Researcher: This site on Pneumocystis N-alpha-acetyltransferase 40 mixes aromatic and aliphatic side chains with charges of both signs, so a binder has to cover greasy surface while accommodating the polar groups around it.

The target sequence is: MDLKKDNIAKIANSLCLNDLRNLMPYDKIYNYKNDDIYEVELFDMKNIKEKDIYYCFCLVKENLEEMYKRSSFGWSSRRKLKEMKAKNTKYIIIRKEKKQDIIGFLSYQIVTEVGEHVIYCYEIQVLQAYRGFGVGYNLMKIMEILGLKLGLQKVMLTVFNCNISALRFYEKMG

The starting nanobody is: QVQLQESGGGLVQAGGSLRLSCAASGSGFRILAMGWYRQAPGKQREFVAISADDLTDYAGSVKGRFTISRDNAKNTVYLQMNSLEPEDTAVYYCNVFTTSGYYWGQGTQVTVSA

How do they meet?

Modeller: Every structure and outcome here is a computer prediction, with nothing measured at the bench. Numbering is sequential along each chain, not an antibody scheme. The binder's CDR2 lies against target helices around Y54, F57 and S77. CDR3 covers target Y55, C58 and L59 and reaches the loops bearing I102 and A129. CDR1 meets target E62, and the framework contacts target K51 and Y55. Each variant is compared with the template, the best design so far.

Researcher: What does L55I do in the binder's CDR2?

Modeller: It ranks lower. Leucine nestles among target Y54, F57, S77, R78 and L81, while isoleucine keeps only F57 and L81. The hydrogen bond to target Y54 passes from binder T56's backbone to binder D57, and binder Y102 picks up target Q100. Branching nearer the backbone probably fits this spot less well.

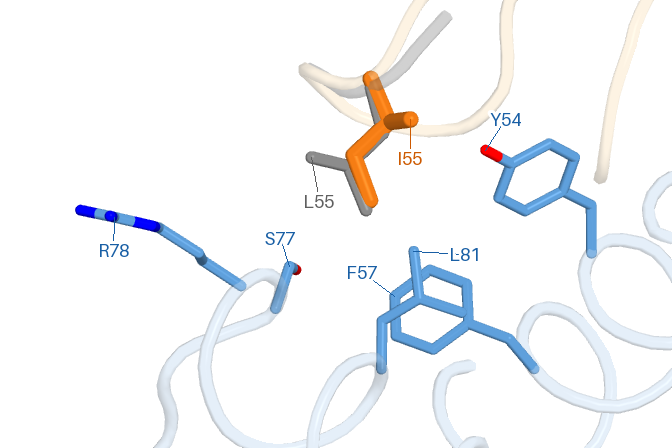
L55I with target Y54, F57, S77, R78 and L81, showing the old side chain gray, the new one orange and target residues blue. Here and below, any dashes link polar atoms that lie close in one sampled model; the discussion ignores those that don't recur across predictions.

Researcher: And L32Y, in CDR1?

Modeller: That variant ranks far lower. Leucine rests against target E62, which also forms a salt bridge with binder R30. With tyrosine, no reliable arrangement of the complex emerges, so crowding by the larger ring is only a guess.

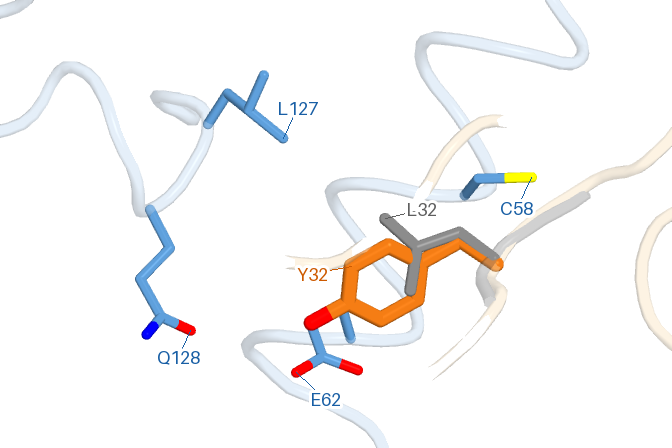
L32Y laid onto the template's pose, with target C58, E62, L127 and Q128.

Researcher: What about adding a methyl group in CDR3, with G101A?

Modeller: It ranks lower than the template. Glycine only grazes target L127, yet the alanine variant cannot be placed with confidence. The loop may need glycine's backbone freedom, or may lack room for a side chain.

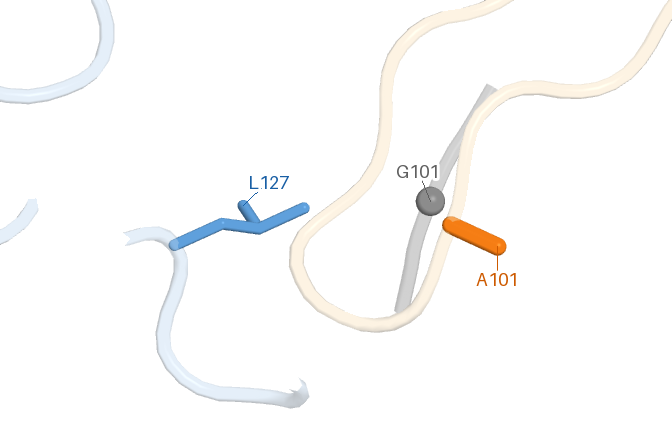
G101A beside target L127.

Researcher: How does the neighbouring mutation S100T fare?

Modeller: It ranks about level, so serine stays. Both residues just brush target A129. Binder T99 loses its packing against target Q128, apparently at little overall cost.

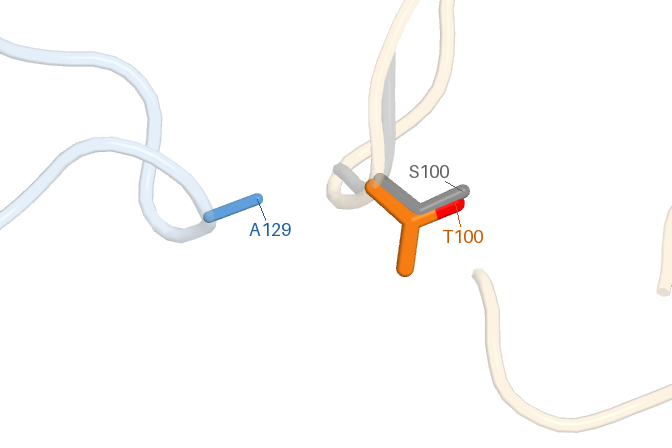
S100T beside target A129.

Researcher: And T98L, in the same loop?

Modeller: Leucine ranks lower. Threonine has only a glancing contact with target L127, and the variant's position on the target is uncertain. The contacts do not explain the drop.

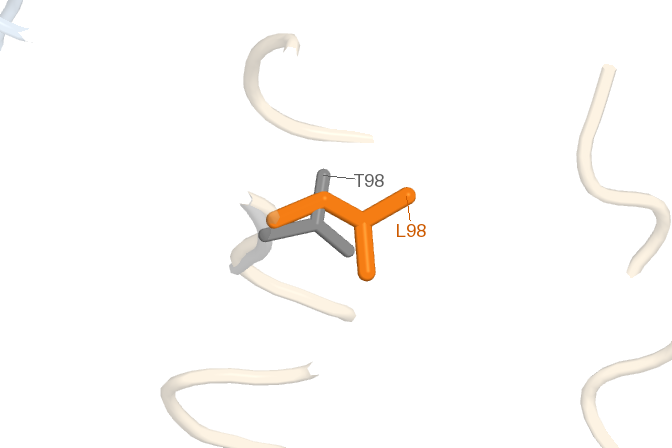
T98L, with no target residue close enough to draw.

Researcher: What happens with G101R?

Modeller: The design ranks far lower. A long, charged side chain replaces the glycine that skims target L127, and no dependable pose results. As with alanine, I suspect a problem of space or loop shape.

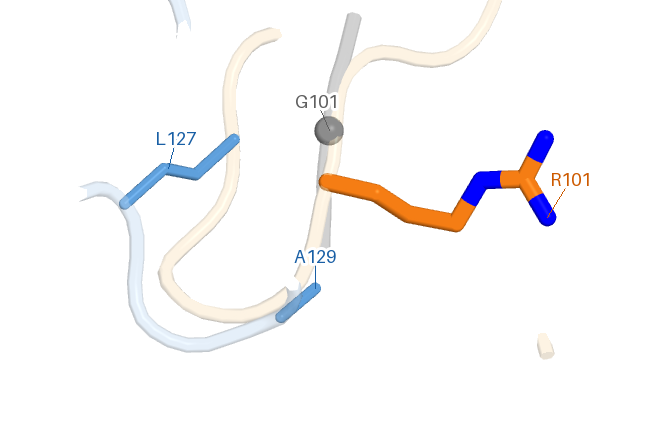
G101R with target L127 and A129.

Researcher: Back in CDR1, what does L32A give?

Modeller: A variant that ranks far lower, with no trustworthy pose. Alanine is probably too short to reproduce leucine's packing on target E62, whose methylene groups offer nonpolar surface despite its charged tip. Together with tyrosine, this suggests the position is sensitive to size in both directions.

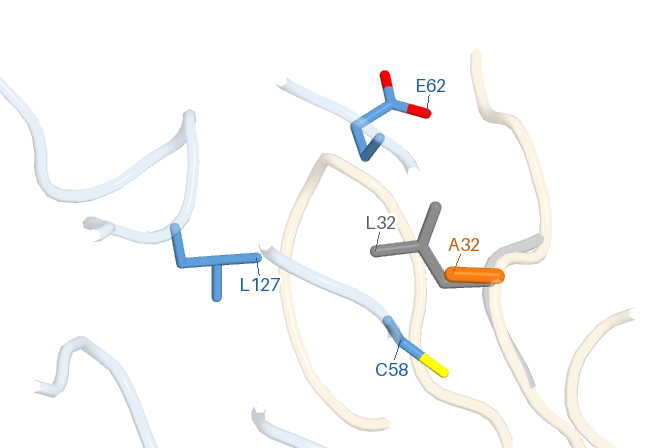
L32A laid onto the template's pose, with target C58, E62 and L127.

Researcher: How about F97S in CDR3?

Modeller: Serine ranks lower. Phenylalanine covers a hydrophobic patch formed by target Y55, C58, L59 and L127. A small polar side chain would presumably leave that patch poorly covered, though the variant's pose is too uncertain to show it.

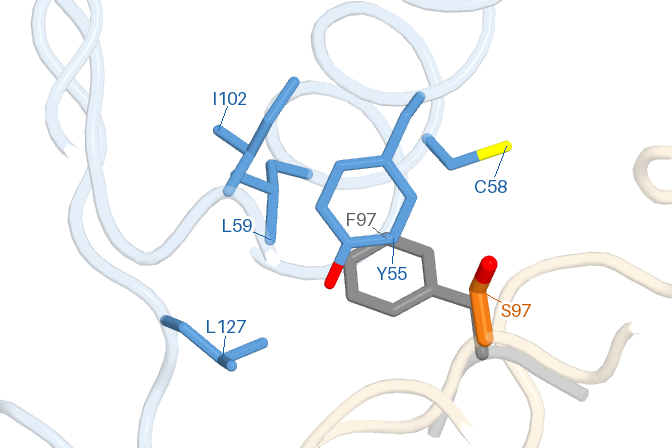
F97S with target Y55, C58, L59, I102 and L127.

Researcher: And G101W?

Modeller: It ranks far lower, and glycine's light touch on target L127 gives way to an unresolved pose. Small, charged and aromatic replacements all lose ground, the large ones most. That fits a tight space or a turn that depends on glycine.

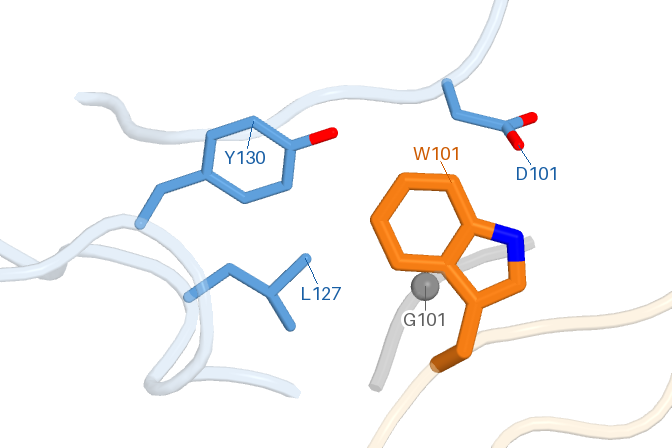
G101W with target D101, L127 and Y130.

Researcher: What does D54E do in CDR2?

Modeller: This one ranks higher and becomes the template. Aspartate just reaches target S77, while glutamate lightly touches both S77 and R78. Its extra methylene may bring the negative charge nearer the arginine, although the contacts in this variant remain faint.

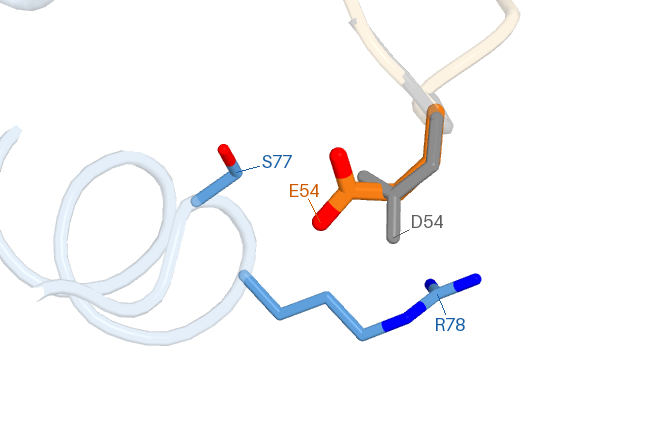
D54E with target S77 and R78.

Researcher: With E54 in the binder, how does L55I fare?

Modeller: Again it ranks lower. Isoleucine holds on to target Y54 and L81 but gives up F57, S77 and R78. The preference for leucine therefore holds with either acidic neighbour.

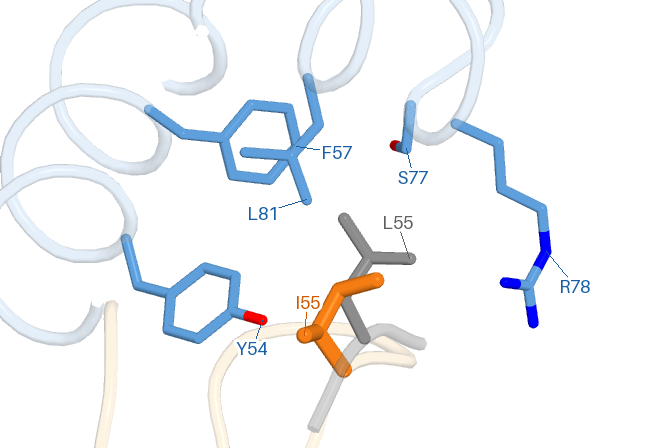
L55I with target Y54, F57, S77, R78 and L81.

Researcher: And L55V?

Modeller: Valine also ranks lower. Of leucine's target partners it retains only Y54 and L81, and binder T56 loses its backbone hydrogen bond to target Y54. Valine and isoleucine both branch at the beta carbon, whereas leucine branches one carbon farther out. That shape seems to matter beyond hydrophobicity alone.

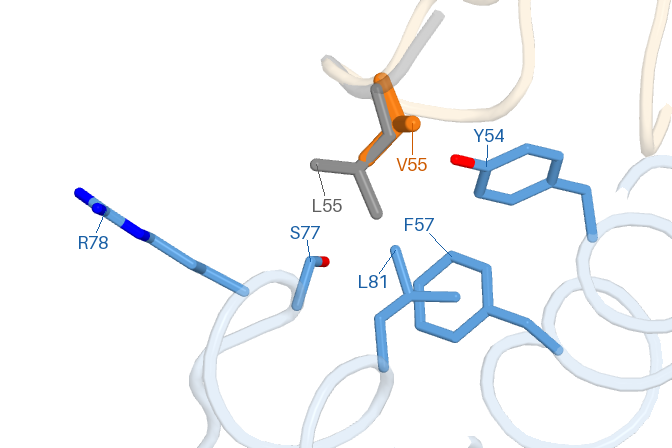
L55V with target Y54, F57, S77, R78 and L81.

Researcher: What comes of F97M in CDR3?

Modeller: It ranks far higher, and joins D54E in the template. Methionine keeps the packing against target Y55, C58 and L59 and lets go of L127. A shorter contact list does not explain the gain. Perhaps the flexible, unbranched chain settles against the helix more comfortably than a rigid ring, while supplying the nonpolar surface that serine lacks.

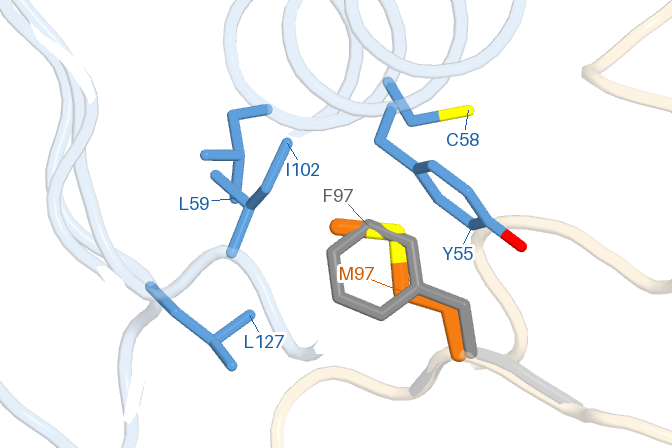
F97M with target Y55, C58, L59, I102 and L127.

Researcher: Then what about M97L?

Modeller: Leucine ranks lower than methionine. It contacts target Y55 and L127 but no longer C58 or L59. Methionine's longer reach toward that part of the helix is a plausible reason, so M97 stays.

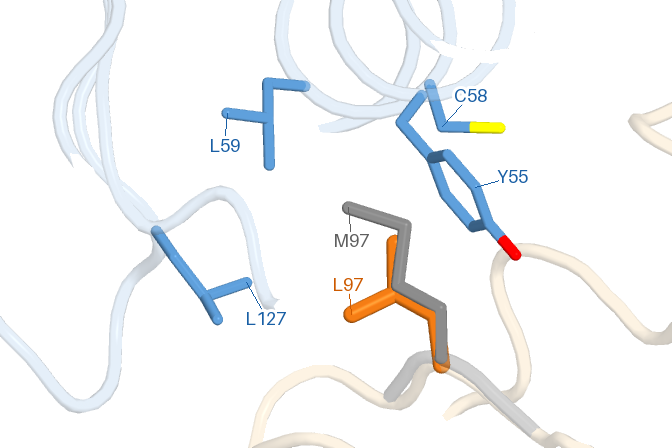
M97L with target Y55, C58, L59 and L127.

Researcher: And T98I, next to it?

Modeller: That ranks lower. Threonine and isoleucine alike hardly meet target L127, so the contacts offer no explanation. Since leucine also loses ground here, threonine's hydroxyl or smaller size may help the loop keep its shape.

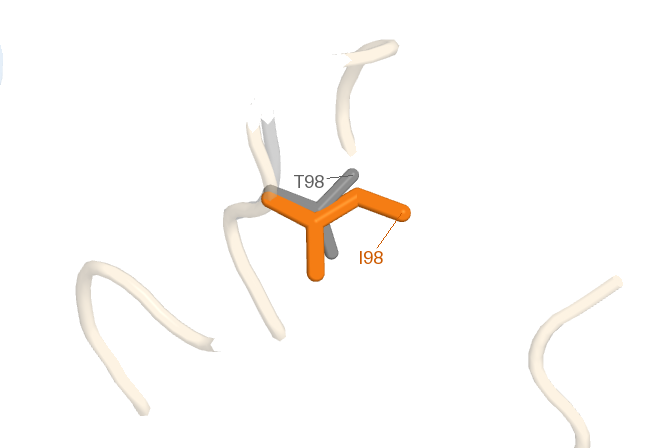
T98I, with no target residue near enough to be shown.

Researcher: What is the effect of T99G?

Modeller: The variant ranks lower. Its backbone still hydrogen-bonds to the backbone of target A129, but threonine's packing against target E62 and Q128 is gone. A new contact between binder Y37 and target Q100 apparently does not compensate. Glycine may also loosen the loop.

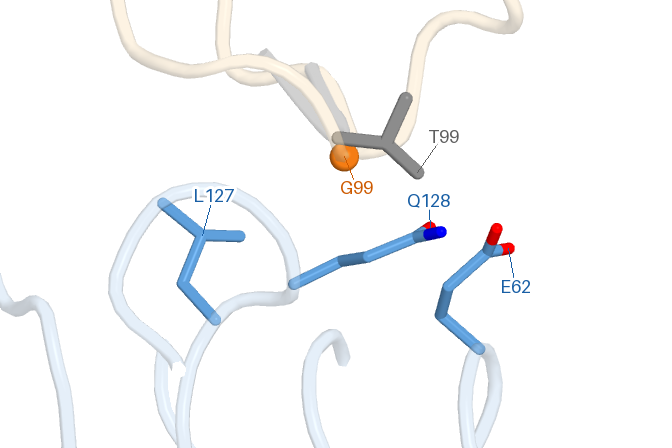
T99G with target E62, L127 and Q128.

Researcher: How does Y102G do, farther along CDR3?

Modeller: It ranks far lower. In the template, tyrosine lies against target Y55, D101, I102 and L127 and hydrogen-bonds to the backbone of I102. With glycine, the complex has no convincing pose. The tyrosine probably anchors CDR3, though this mutation cannot separate the ring's contribution from the hydrogen bond's.

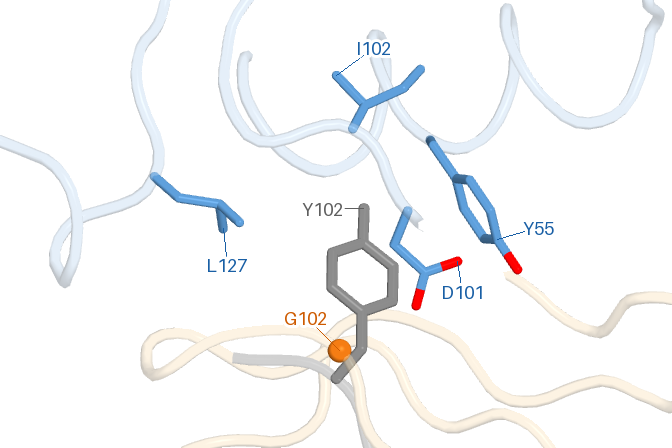
Y102G with target Y55, D101, I102 and L127.

Researcher: And D57G in CDR2?

Modeller: Glycine ranks higher here and is carried forward. Aspartate presses against target E50 and Y54, putting its negative charge close to that of E50. Glycine merely grazes Y54, and binder E54 now packs against target S77. Relief of charge repulsion likely outweighs the lost packing, although added backbone freedom could contribute too.

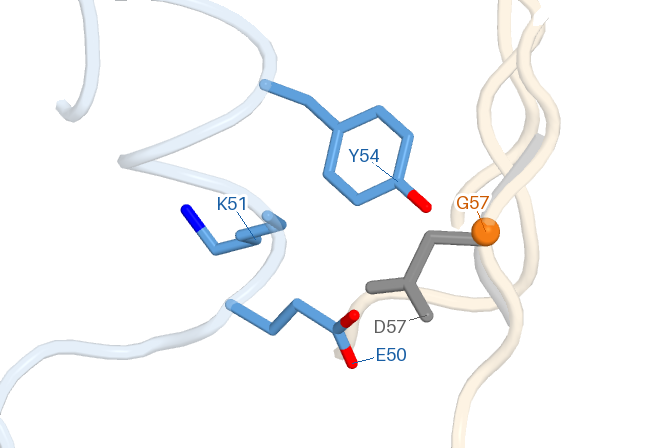
D57G with target E50, K51 and Y54.

Researcher: Which design is best overall?

Modeller: The one carrying D54E/D57G/F97M. It ranks far higher than the start, with a confidently predicted interface in which binder E54 forms a salt bridge with target R78 and binder A52 rests on target F57.

Its sequence is: QVQLQESGGGLVQAGGSLRLSCAASGSGFRILAMGWYRQAPGKQREFVAISADELTGYAGSVKGRFTISRDNAKNTVYLQMNSLEPEDTAVYYCNVMTTSGYYWGQGTQVTVSA

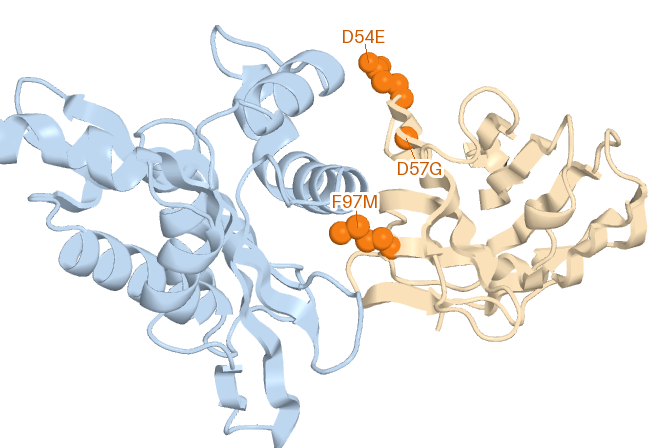
The whole final complex, with the target pale blue, the binder pale orange and side chains that differ from the start as orange spheres.

Researcher: So what does this target want from a binder?

Modeller: The predictions favor nonpolar side chains of particular shapes. On the binder, that means leucine at 55 among target Y54, F57 and L81, methionine at 97 over target Y55, C58 and L59, and leucine at 32 against target E62. Binder Y102 and T99 link CDR3 to the target's loops through packing and hydrogen bonds to the target backbone. For charge, the predictions favor glutamate at binder 54, within reach of target R78, and glycine over aspartate at binder 57, near target E50.

The modelled interface also keeps salt bridges from binder R30 and D53 to target E62 and K61 respectively, and hydrogen bonds from binder Y37 and N95 to target Y55, though no variant tests them.

In the binder, the predictions disfavor beta-branched residues at 55, alanine or tyrosine at 32, serine or leucine at 97, and removing the side chain at 99 or 102. They also favor leaving T98 and G101 alone: both scarcely touch the target, yet every larger replacement tried ranks lower.